# A nanobody against the growth inhibitor PemK

The target is the growth inhibitor PemK from Flavobacteriaceae.

Target sequence: MAFQRGDIVMVYFDLPYSETNDSHPAIIISNEDVYEEDGLYICVMMTSSTNNDKYSFIVTDDMLVKKNNKPFSQVRCHLISNIEHDAIKSGCVNSMKSTSVDRLVARISTVVLS

Starting nanobody sequence: QWQLVESGGGLVQAGGSLRLSCTASGFTTPMKRSAWYRQTAGNEREWVAFIDSDGLINYAKSVKGRFTISRDNAKNTVYLQMNSLKPEDTAVYYCATPFEDLEEEEVKVYWGQGTPVTVSS

The two are predicted to dock like this:
């Protein structure tokens, strides 16, 4: 079963200088058709960093489907990747509500793709 | 004008207790997820505890069982009860909370100025 738009997953990225078994949280923003057609997800990196800049989309409790047991998190609007299903370490750890994903996508469009 | 104000810090002997307060003023809505962080000179801020909008609580491993976070929504105040204090708890303690600017459709994390805590042996 494919992951869905809004799912928060742990992803293995091919990063220079990284330990090869590190994973990072990311949110899937692509729709079902992208996976069905090409076997890929478009995702945006998340972090627990507390720095605010124009690329920060702060995640609040009311945006998430499940209660979050971690401190503040943000989406790094400019850190967009495509990934294959096997780059995802495990199942979905949480999800962002659809209306909140719409806000995130609008923010990406405004600060990155305009 | 909005601000977060921490209070309750000071000097205490090891094994002692302090209660920190963080009051939000100038906000028209209650604080949502609120957190305490602490910082020693030359280091990054370290997370200590949070309480979310529904009252879910979690603590850093180093303070679990000794510190208790709580909130009074009527006073827009978050508390940190710090018991069994150790010299390694010496730090400047900061509270932080997100605030949503609905007109700009933007959420930012606000920080207080900090309240210093010194635990002497």
């Amino acid at each position: 079963m494919a992951f869905q738009r809004g799912d928060i997953v742990m992803v293995y990225f091919d990063l220079p200088y990284s330990e090869t078994n590190d994973s990072h949280p990311a949110i899937i923003i692509s729709n079902e058709d992208v996976y069905e057609e090409d076997g890929l997800y478009i995702c945006v990196m998340m972090t627990s960093s507390t720095n605010n800049d124009k690329y920060s989309f702060i995640v609040t409790d009311d945006m998430l489907v499940k209660k979050n047991n971690k401190p503040f998190s943000q989406v790094r609007c400019h850190l967009i990747s495509n990934i294959e299903h096997d780059a995802i370490k495990s199942g979905c750890v949480n999800s962002m509500k659809s209306t909140s994903v719409d806000r995130l996508v609008a923010r990406i469009s405004t600060v990155v793709l305009s | 004008q909005w601000q977060l104000v921490e209070s309750g810090g000071g000097l205490v002997q090891a094994g002692g207790s302090l209660r920190l307060s963080c009051t939000a003023s100038g906000f028209t809505t209650p604080m949502k997820r609120s957190a305490w962080y602490r910082q020693t000179a030359g280091n990054e801020r370290e997370w200590v505890a949070f309480i979310d909008s529904d009252g879910l609580i979690n603590y850093a491993k180093s303070v679990k069982g000794r510190f208790t976070i709580s909130r009074d929504n009527a006073k827009n105040t978050v508390y940190l009860q710090m018991n069994s204090l150790k010299p390694e708890d010496t730090a400047v303690y900061y509270c932080a909370t997100p605030f949503e600017d609905l007109e700009e459709e933007e959420v930012k994390v606000y920080w207080g100025q900090g309240t210093p805590v010194t635990v002497s042996s």

Nothing here rests on measurement: every structure and every effect on binding is a computed prediction.

## CDR2 and the target's Lys67–Phe72 loop

The first mutant, Phe50Gln in the nanobody's CDR2 (numbered sequentially along the chain), is predicted to impair binding. The phenyl ring of Phe50 lies against the target's Asn69, Lys70 and Pro71. With glutamine, no reliable model of the complex emerges, suggesting that a flexible amide is a poor substitute for a broad, flat ring. The starting design remains the template, the best design so far, on which each mutant is built and against which it is judged.

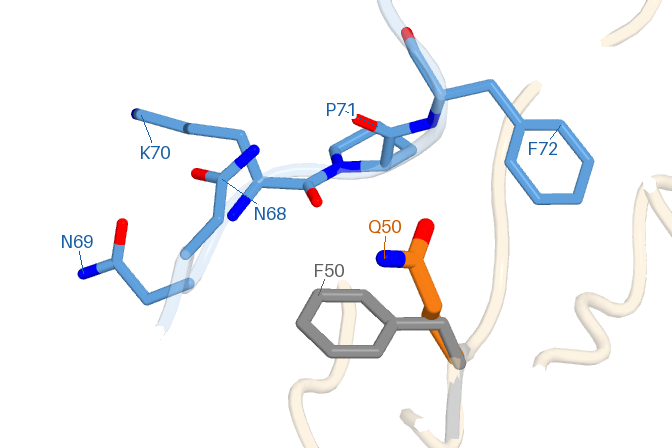
Phe50Gln overlaid on the template's pose, with the old side chain in gray, the new one in orange and target residues Asn68 to Phe72 in blue. Here and below, any dashes link polar atoms that lie close in one sampled model; the text goes by what most predictions agree on, which may be fewer bonds.

Arg33Asp in CDR1, together with Glu105Asp in CDR3, is predicted to improve binding. Arg33 forms a salt bridge with the target's Asp61 and hydrogen bonds to the backbone of Asn68 and Lys70. Asp33 gives these up, bonds to the Asp61 backbone instead and stays against the target's Phe72. Glu105 only grazes the target's Arg103 and Arg107, whereas Asp105 forms a salt bridge with Arg103. This mutant alone cannot apportion the credit, and both changes enter the template.

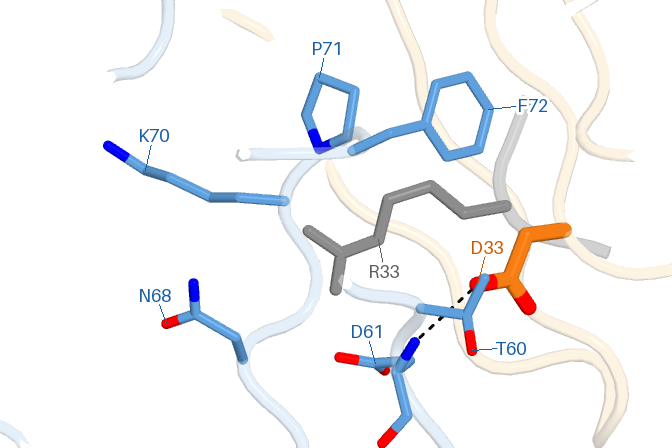
Arg33Asp among target residues including Asp61, Asn68, Lys70 and Phe72.

Phe50Tyr leaves computed binding about the same. The new ring still covers the target's Asn69, Lys70 and Pro71, and trades contact with Asp61 for contact with Phe72. Set beside the glutamine result, this suggests that the aromatic face matters and a hydroxyl adds little. The template keeps phenylalanine.

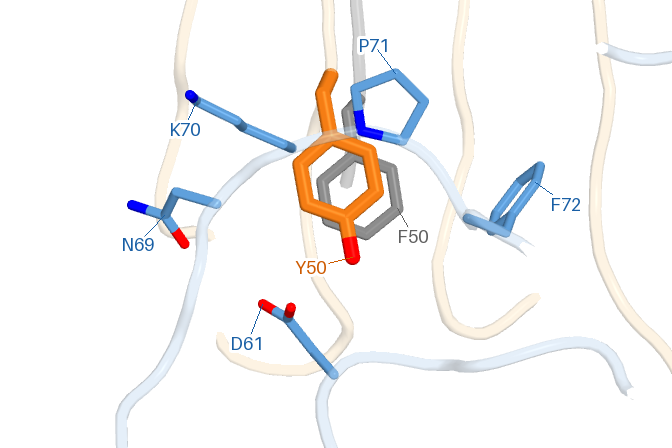
Phe50Tyr beside the target's Asp61 and Asn69 to Phe72.

## Acidic side chains facing the target's Arg103 and Lys67

With Glu100Asp in CDR3, predicted binding is essentially unchanged. Either acid forms a salt bridge with Arg103 on a target helix, so the pairing appears to tolerate a side chain shorter by one methylene group. Glu100 stays.

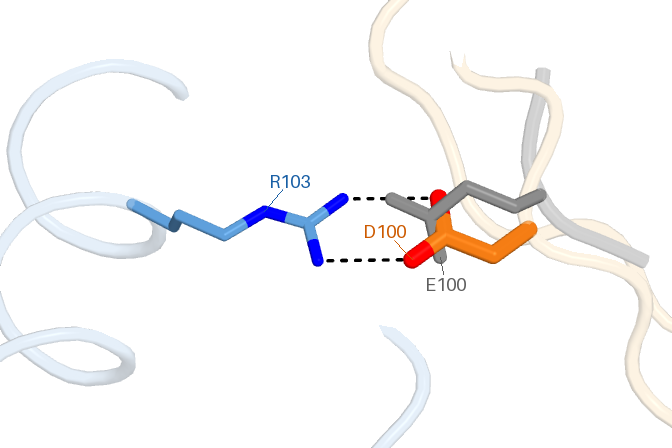
Glu100Asp opposite the target's Arg103.

Glu100Val, at the same position, sends computed binding sharply down. Valine has no charge to offer the target's Arg103, and the mutant cannot be placed on the target with confidence. Since both acids serve here, loss of the carboxylate is the likely cause, although a branched side chain might also disturb the loop. The change is dropped.

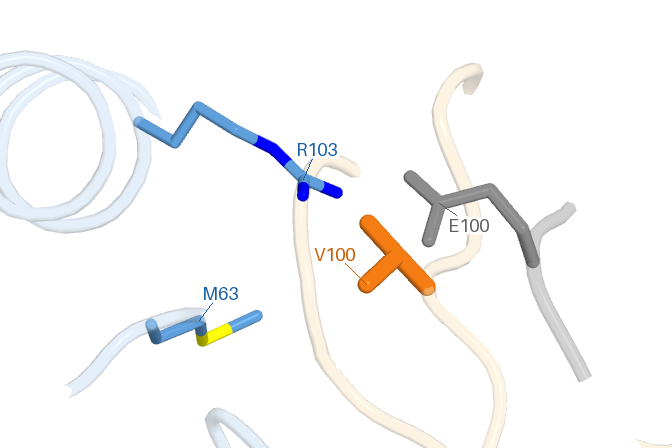
Glu100Val overlaid on the template's pose, near the target's Met63 and Arg103.

The CDR2 double mutant Phe50Tyr with Asp54Tyr is predicted to impair binding severely. In the template, Asp54 forms a salt bridge with the target's Lys67, which a bulky, neutral tyrosine cannot reproduce. The mutant gives no dependable structure, but because Phe50Tyr alone is tolerated, suspicion falls on Asp54Tyr, by itself or in combination. Neither change is kept.

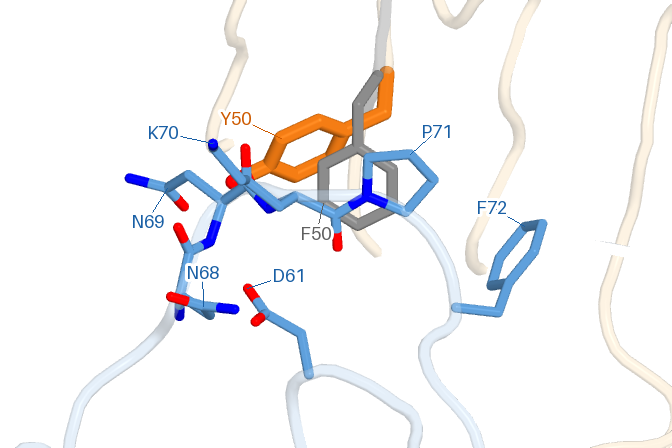
Phe50Tyr from the double mutant, overlaid on the template's pose beside the target's Asp61 and Asn68 to Phe72.

## The patch around the target's Ile58 and Phe72

When Pro98Ile and Val107Ile are combined in CDR3, computed binding falls steeply. In the template, Pro98 rests on the target's Thr60 and Phe72, and Val107 on its Ile58. Both replacements are hydrophobic but larger, so crowding is plausible, as is an altered loop shape. With no trustworthy model and two changes at once, the cause stays open. The template is unaltered.

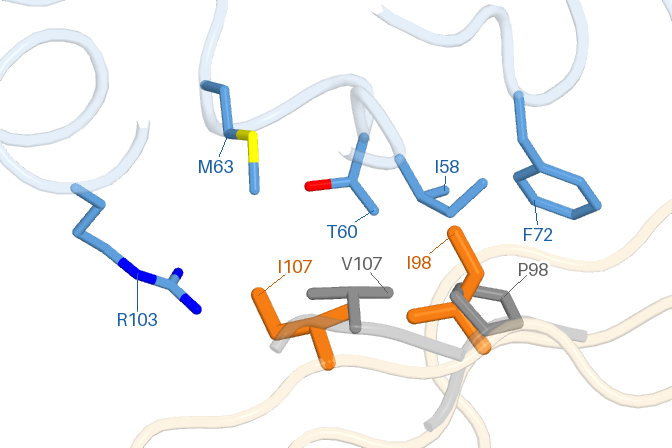
Pro98Ile and Val107Ile overlaid on the template's pose, facing target residues including Ile58, Thr60 and Phe72.

Pro98Ala is predicted to improve binding greatly. Alanine keeps the contact with the target's Phe72 and lets go of Thr60, which the nanobody's Lys32 now touches. The nanobody's Asp33 also comes close to the like charge of the target's Asp61. These contacts do not readily explain so large a gain. A smaller residue, free of proline's backbone constraint, may let the surrounding loops settle more closely. Ala98 joins the template.

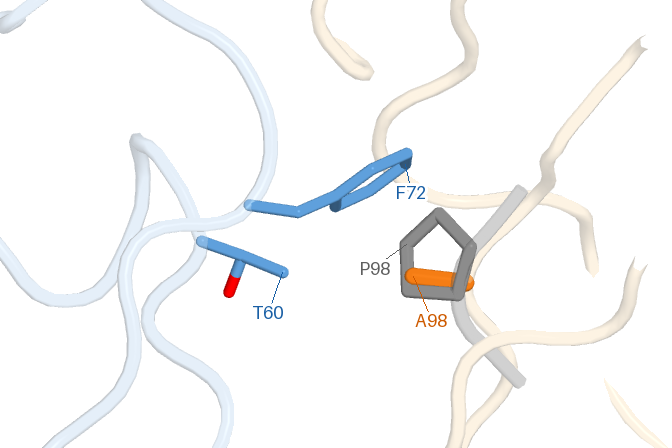
Pro98Ala next to the target's Thr60 and Phe72.

Computed binding goes down with Asp33Leu in CDR1. Asp33 touches the target's Thr60 and Phe72 and hydrogen bonds to the backbone of Asp61, despite their shared charge. Leucine removes that repulsion and lies against the target's Pro71 and Phe72, but cannot make the bond. In CDR2, Ser53 gains hydrogen bonds to the target's Asp61, while Phe50 loses touch with that residue and Asn58 releases the target's Asn69. A short polar side chain seems to suit this network better, and Asp33 is retained.

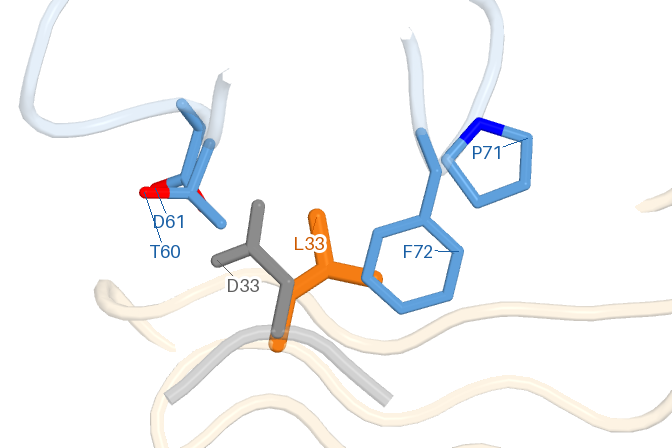
Asp33Leu with the target's Thr60, Asp61, Pro71 and Phe72.

Val109Asn in CDR3 brings a large drop in predicted binding. Valine spans the target's Ile58 and Phe72, two nonpolar side chains. Asparagine is similar in size, but burying its amide there would probably cost hydrogen bonds to water without replacing them. The mutant's position on the target is uncertain, and valine stays.

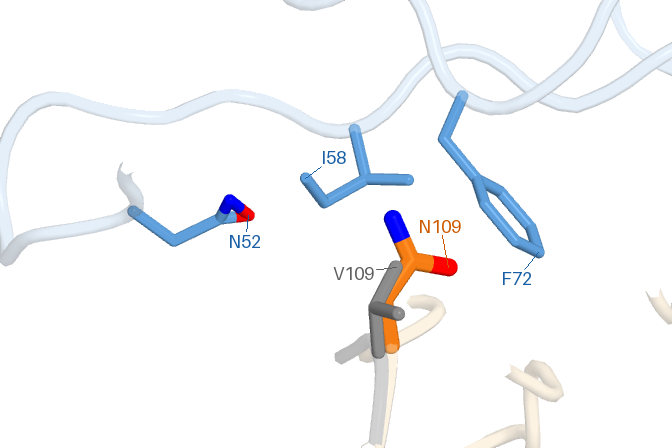
Val109Asn overlaid on the template's pose, near the target's Asn52, Ile58 and Phe72.

## Charged residues on the target's helices

Asp52Asn in CDR2 makes no appreciable difference to computed binding. Asp52 has mixed surroundings, forming a salt bridge with the target's Lys67 while lying against the negatively charged Asp61. Asparagine forfeits the bridge but turns the repulsion into a hydrogen bond, and the two effects may cancel. The template keeps Asp52.

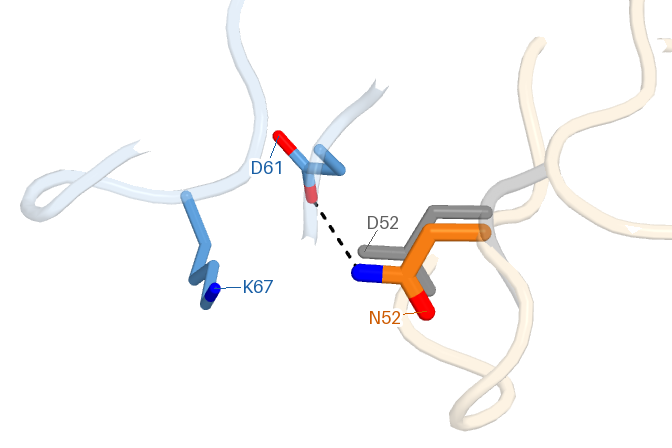
Asp52Asn beside the target's Asp61 and Lys67.

Predicted binding holds steady with Asp105Asn in CDR3. Asp105 engages the target's Arg103 through both a salt bridge and a backbone hydrogen bond, and asparagine preserves only the latter. The charge here appears dispensable, perhaps because the nanobody's Glu100 already pairs with the same arginine. The change is not adopted.

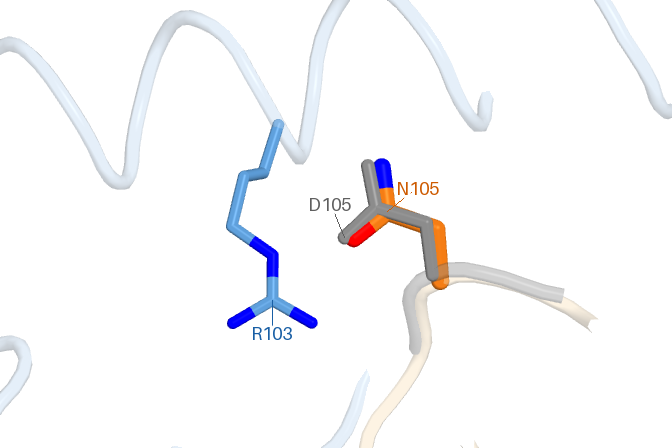
Asp105Asn next to the target's Arg103.

Pairing Lys32Arg in CDR1 with Leu102Glu in CDR3 has little net effect on computed binding. Arginine maintains lysine's salt bridge with the target's Asp62 and hydrogen bonds to Thr60, where lysine simply rests against it. It also approaches the positive charge of the target's Arg103, which may offset any benefit. Position 102 makes no lasting contact as either residue. Both changes are set aside.

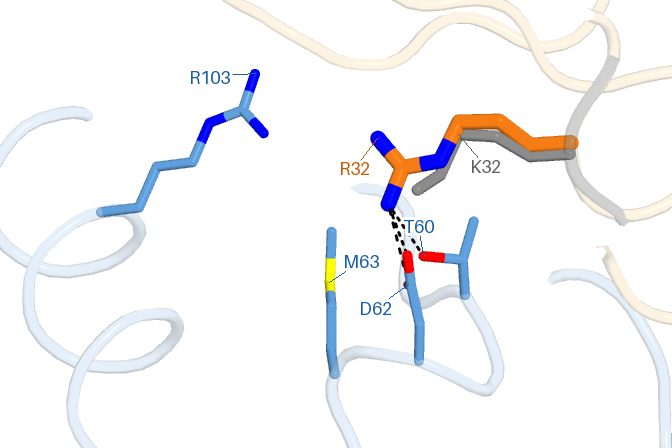
Lys32Arg among the target's Thr60, Asp62, Met63 and Arg103.

Asp105Glu restores the starting residue, and predicted binding stays level. Like asparagine, glutamate keeps the backbone hydrogen bond to the target's Arg103 without the salt bridge. This suggests that the earlier gain from Arg33Asp with Glu105Asp owes more to position 33, though the template has since acquired Ala98. Asp105 remains in place.

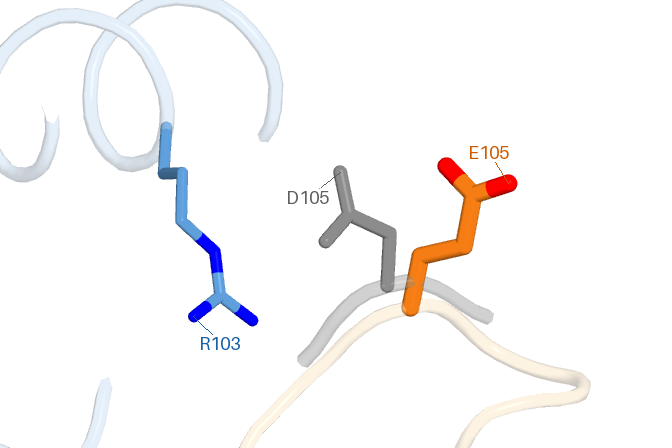
Asp105Glu alongside the target's Arg103.

With Glu106Ile, one residue further along CDR3, computed binding goes up. Glu106 forms a salt bridge with the target's Arg107. Isoleucine instead packs against that arginine, and the nanobody's Glu104 takes over the bridge. Arginine offers a hydrocarbon stem as well as a charged tip, so the gain plausibly comes from adding nonpolar contact while the charge stays paired. Ile106 becomes part of the template.

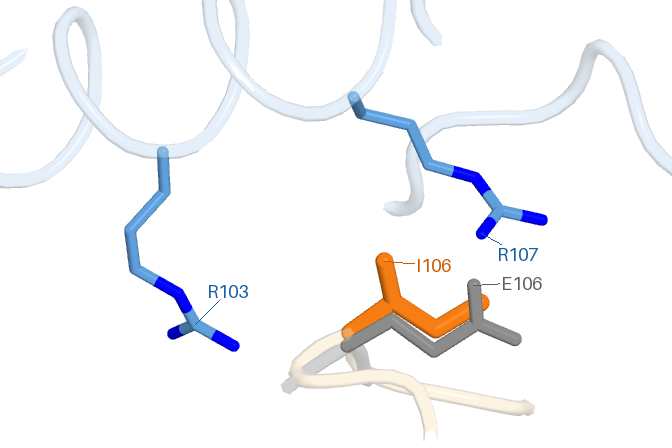
Glu106Ile facing the target's Arg103 and Arg107.

## CDR1 and CDR2 around the target's Asp61 and Lys67

Lys32Asn in CDR1 with Leu56Phe in CDR2 leaves predicted binding much as it is. Asn32 still touches the target's Thr60 and replaces the salt bridge to Asp62 with a hydrogen bond. Leu56 lies against the target's Lys67 and Asn69, whereas phenylalanine meets only Lys67. Elsewhere, the nanobody's Ala35 and Tyr37 gain contact with the target's Phe72 as Ala98 loses it, and Phe50 and Asn58 no longer pack against the target's Asn69. The exchanges seem to balance, and neither change is carried forward.

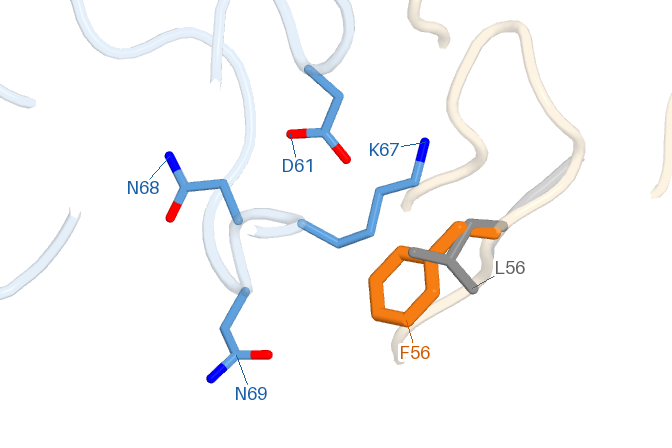
Leu56Phe near the target's Asp61, Lys67, Asn68 and Asn69.

The CDR2 pair Asp52Asn and Leu56Asp is predicted to be roughly neutral for binding. Asn52 again hydrogen bonds to the target's Asp61 and gives up its salt bridge with Lys67. Asp56 supplies a new bridge to that lysine, at the price of leucine's packing on the target's Lys67 and Asn69. Moving the charge brings no evident advantage, so the template stands.

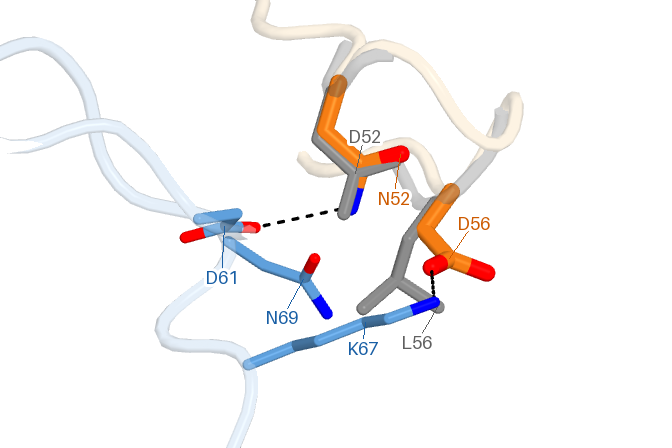
Asp52Asn and Leu56Asp with the target's Asp61, Lys67 and Asn69.

Ala35Glu in CDR1, combined with Asp52Tyr in CDR2, is predicted to impair binding greatly. Ala35 sits just within reach of the target's Phe72, where glutamate would bring a longer, charged side chain toward a nonpolar ring. Tyrosine at 52 would remove the salt bridge with the target's Lys67 and add bulk beside Asp61. The complex cannot be modelled reliably, and either change or both could be responsible. Neither is kept.

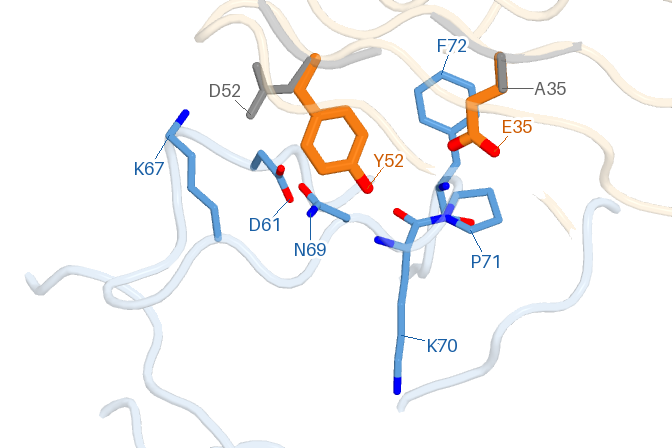
Ala35Glu and Asp52Tyr overlaid on the template's pose, with target residues including Asp61, Lys67 and Phe72.

## The interface as a whole

The best design overall carries Arg33Asp, Pro98Ala, Glu105Asp and Glu106Ile. It is predicted to bind far better than the starting nanobody, and its interface is modelled with confidence.

Final sequence: QWQLVESGGGLVQAGGSLRLSCTASGFTTPMKDSAWYRQTAGNEREWVAFIDSDGLINYAKSVKGRFTISRDNAKNTVYLQMNSLKPEDTAVYYCATAFEDLEEDIVKVYWGQGTPVTVSS

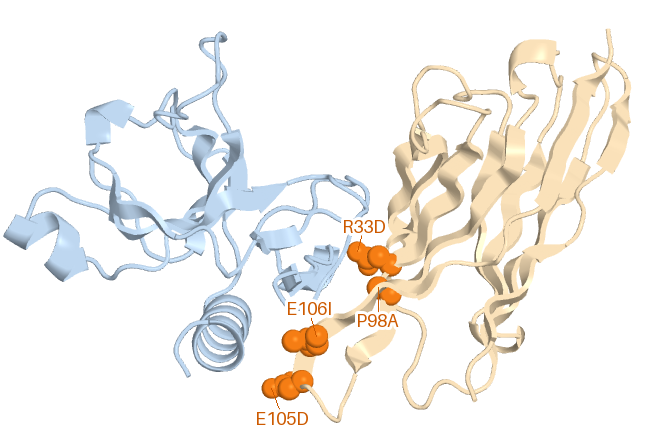
The final complex, with the target in pale blue, the nanobody in pale orange and the side chains that differ from the start as orange spheres.

The predictions favor a binder that covers the target's Ile58 and Phe72 with compact nonpolar side chains: alanine at 98 and valine at 107 and 109. They also favor an aromatic ring at 50, phenylalanine or tyrosine, across the target's Asn69 to Pro71. At 33, aspartate fares better than leucine and probably better than arginine, even though it sits near the target's Asp61. The framework residues Tyr37, Trp47 and Trp111 extend the modelled surface over the target's Thr50 and Pro71, although no mutant tests them.

Around this core, the predictions favor acids facing the target's basic residues, most clearly glutamate or aspartate at 100 for Arg103, and probably aspartate at 54 for Lys67. The target's Arg107 is better served by isoleucine at 106, with Glu104 supplying the charge. Not every salt bridge matters equally, since those from binder positions 32, 52 and 105 can give way to a neutral amide with little computed effect, in each case with a hydrogen bond in place.

The changes to avoid, on these predictions, are a polar amide at 50 or 109 and a hydrophobic replacement for the acid at 33 or 100. Added bulk also calls for caution: tyrosine at 52 or 54, glutamate at 35 and isoleucine at 98 or 107 all accompany large predicted losses, though each is seen only alongside another change.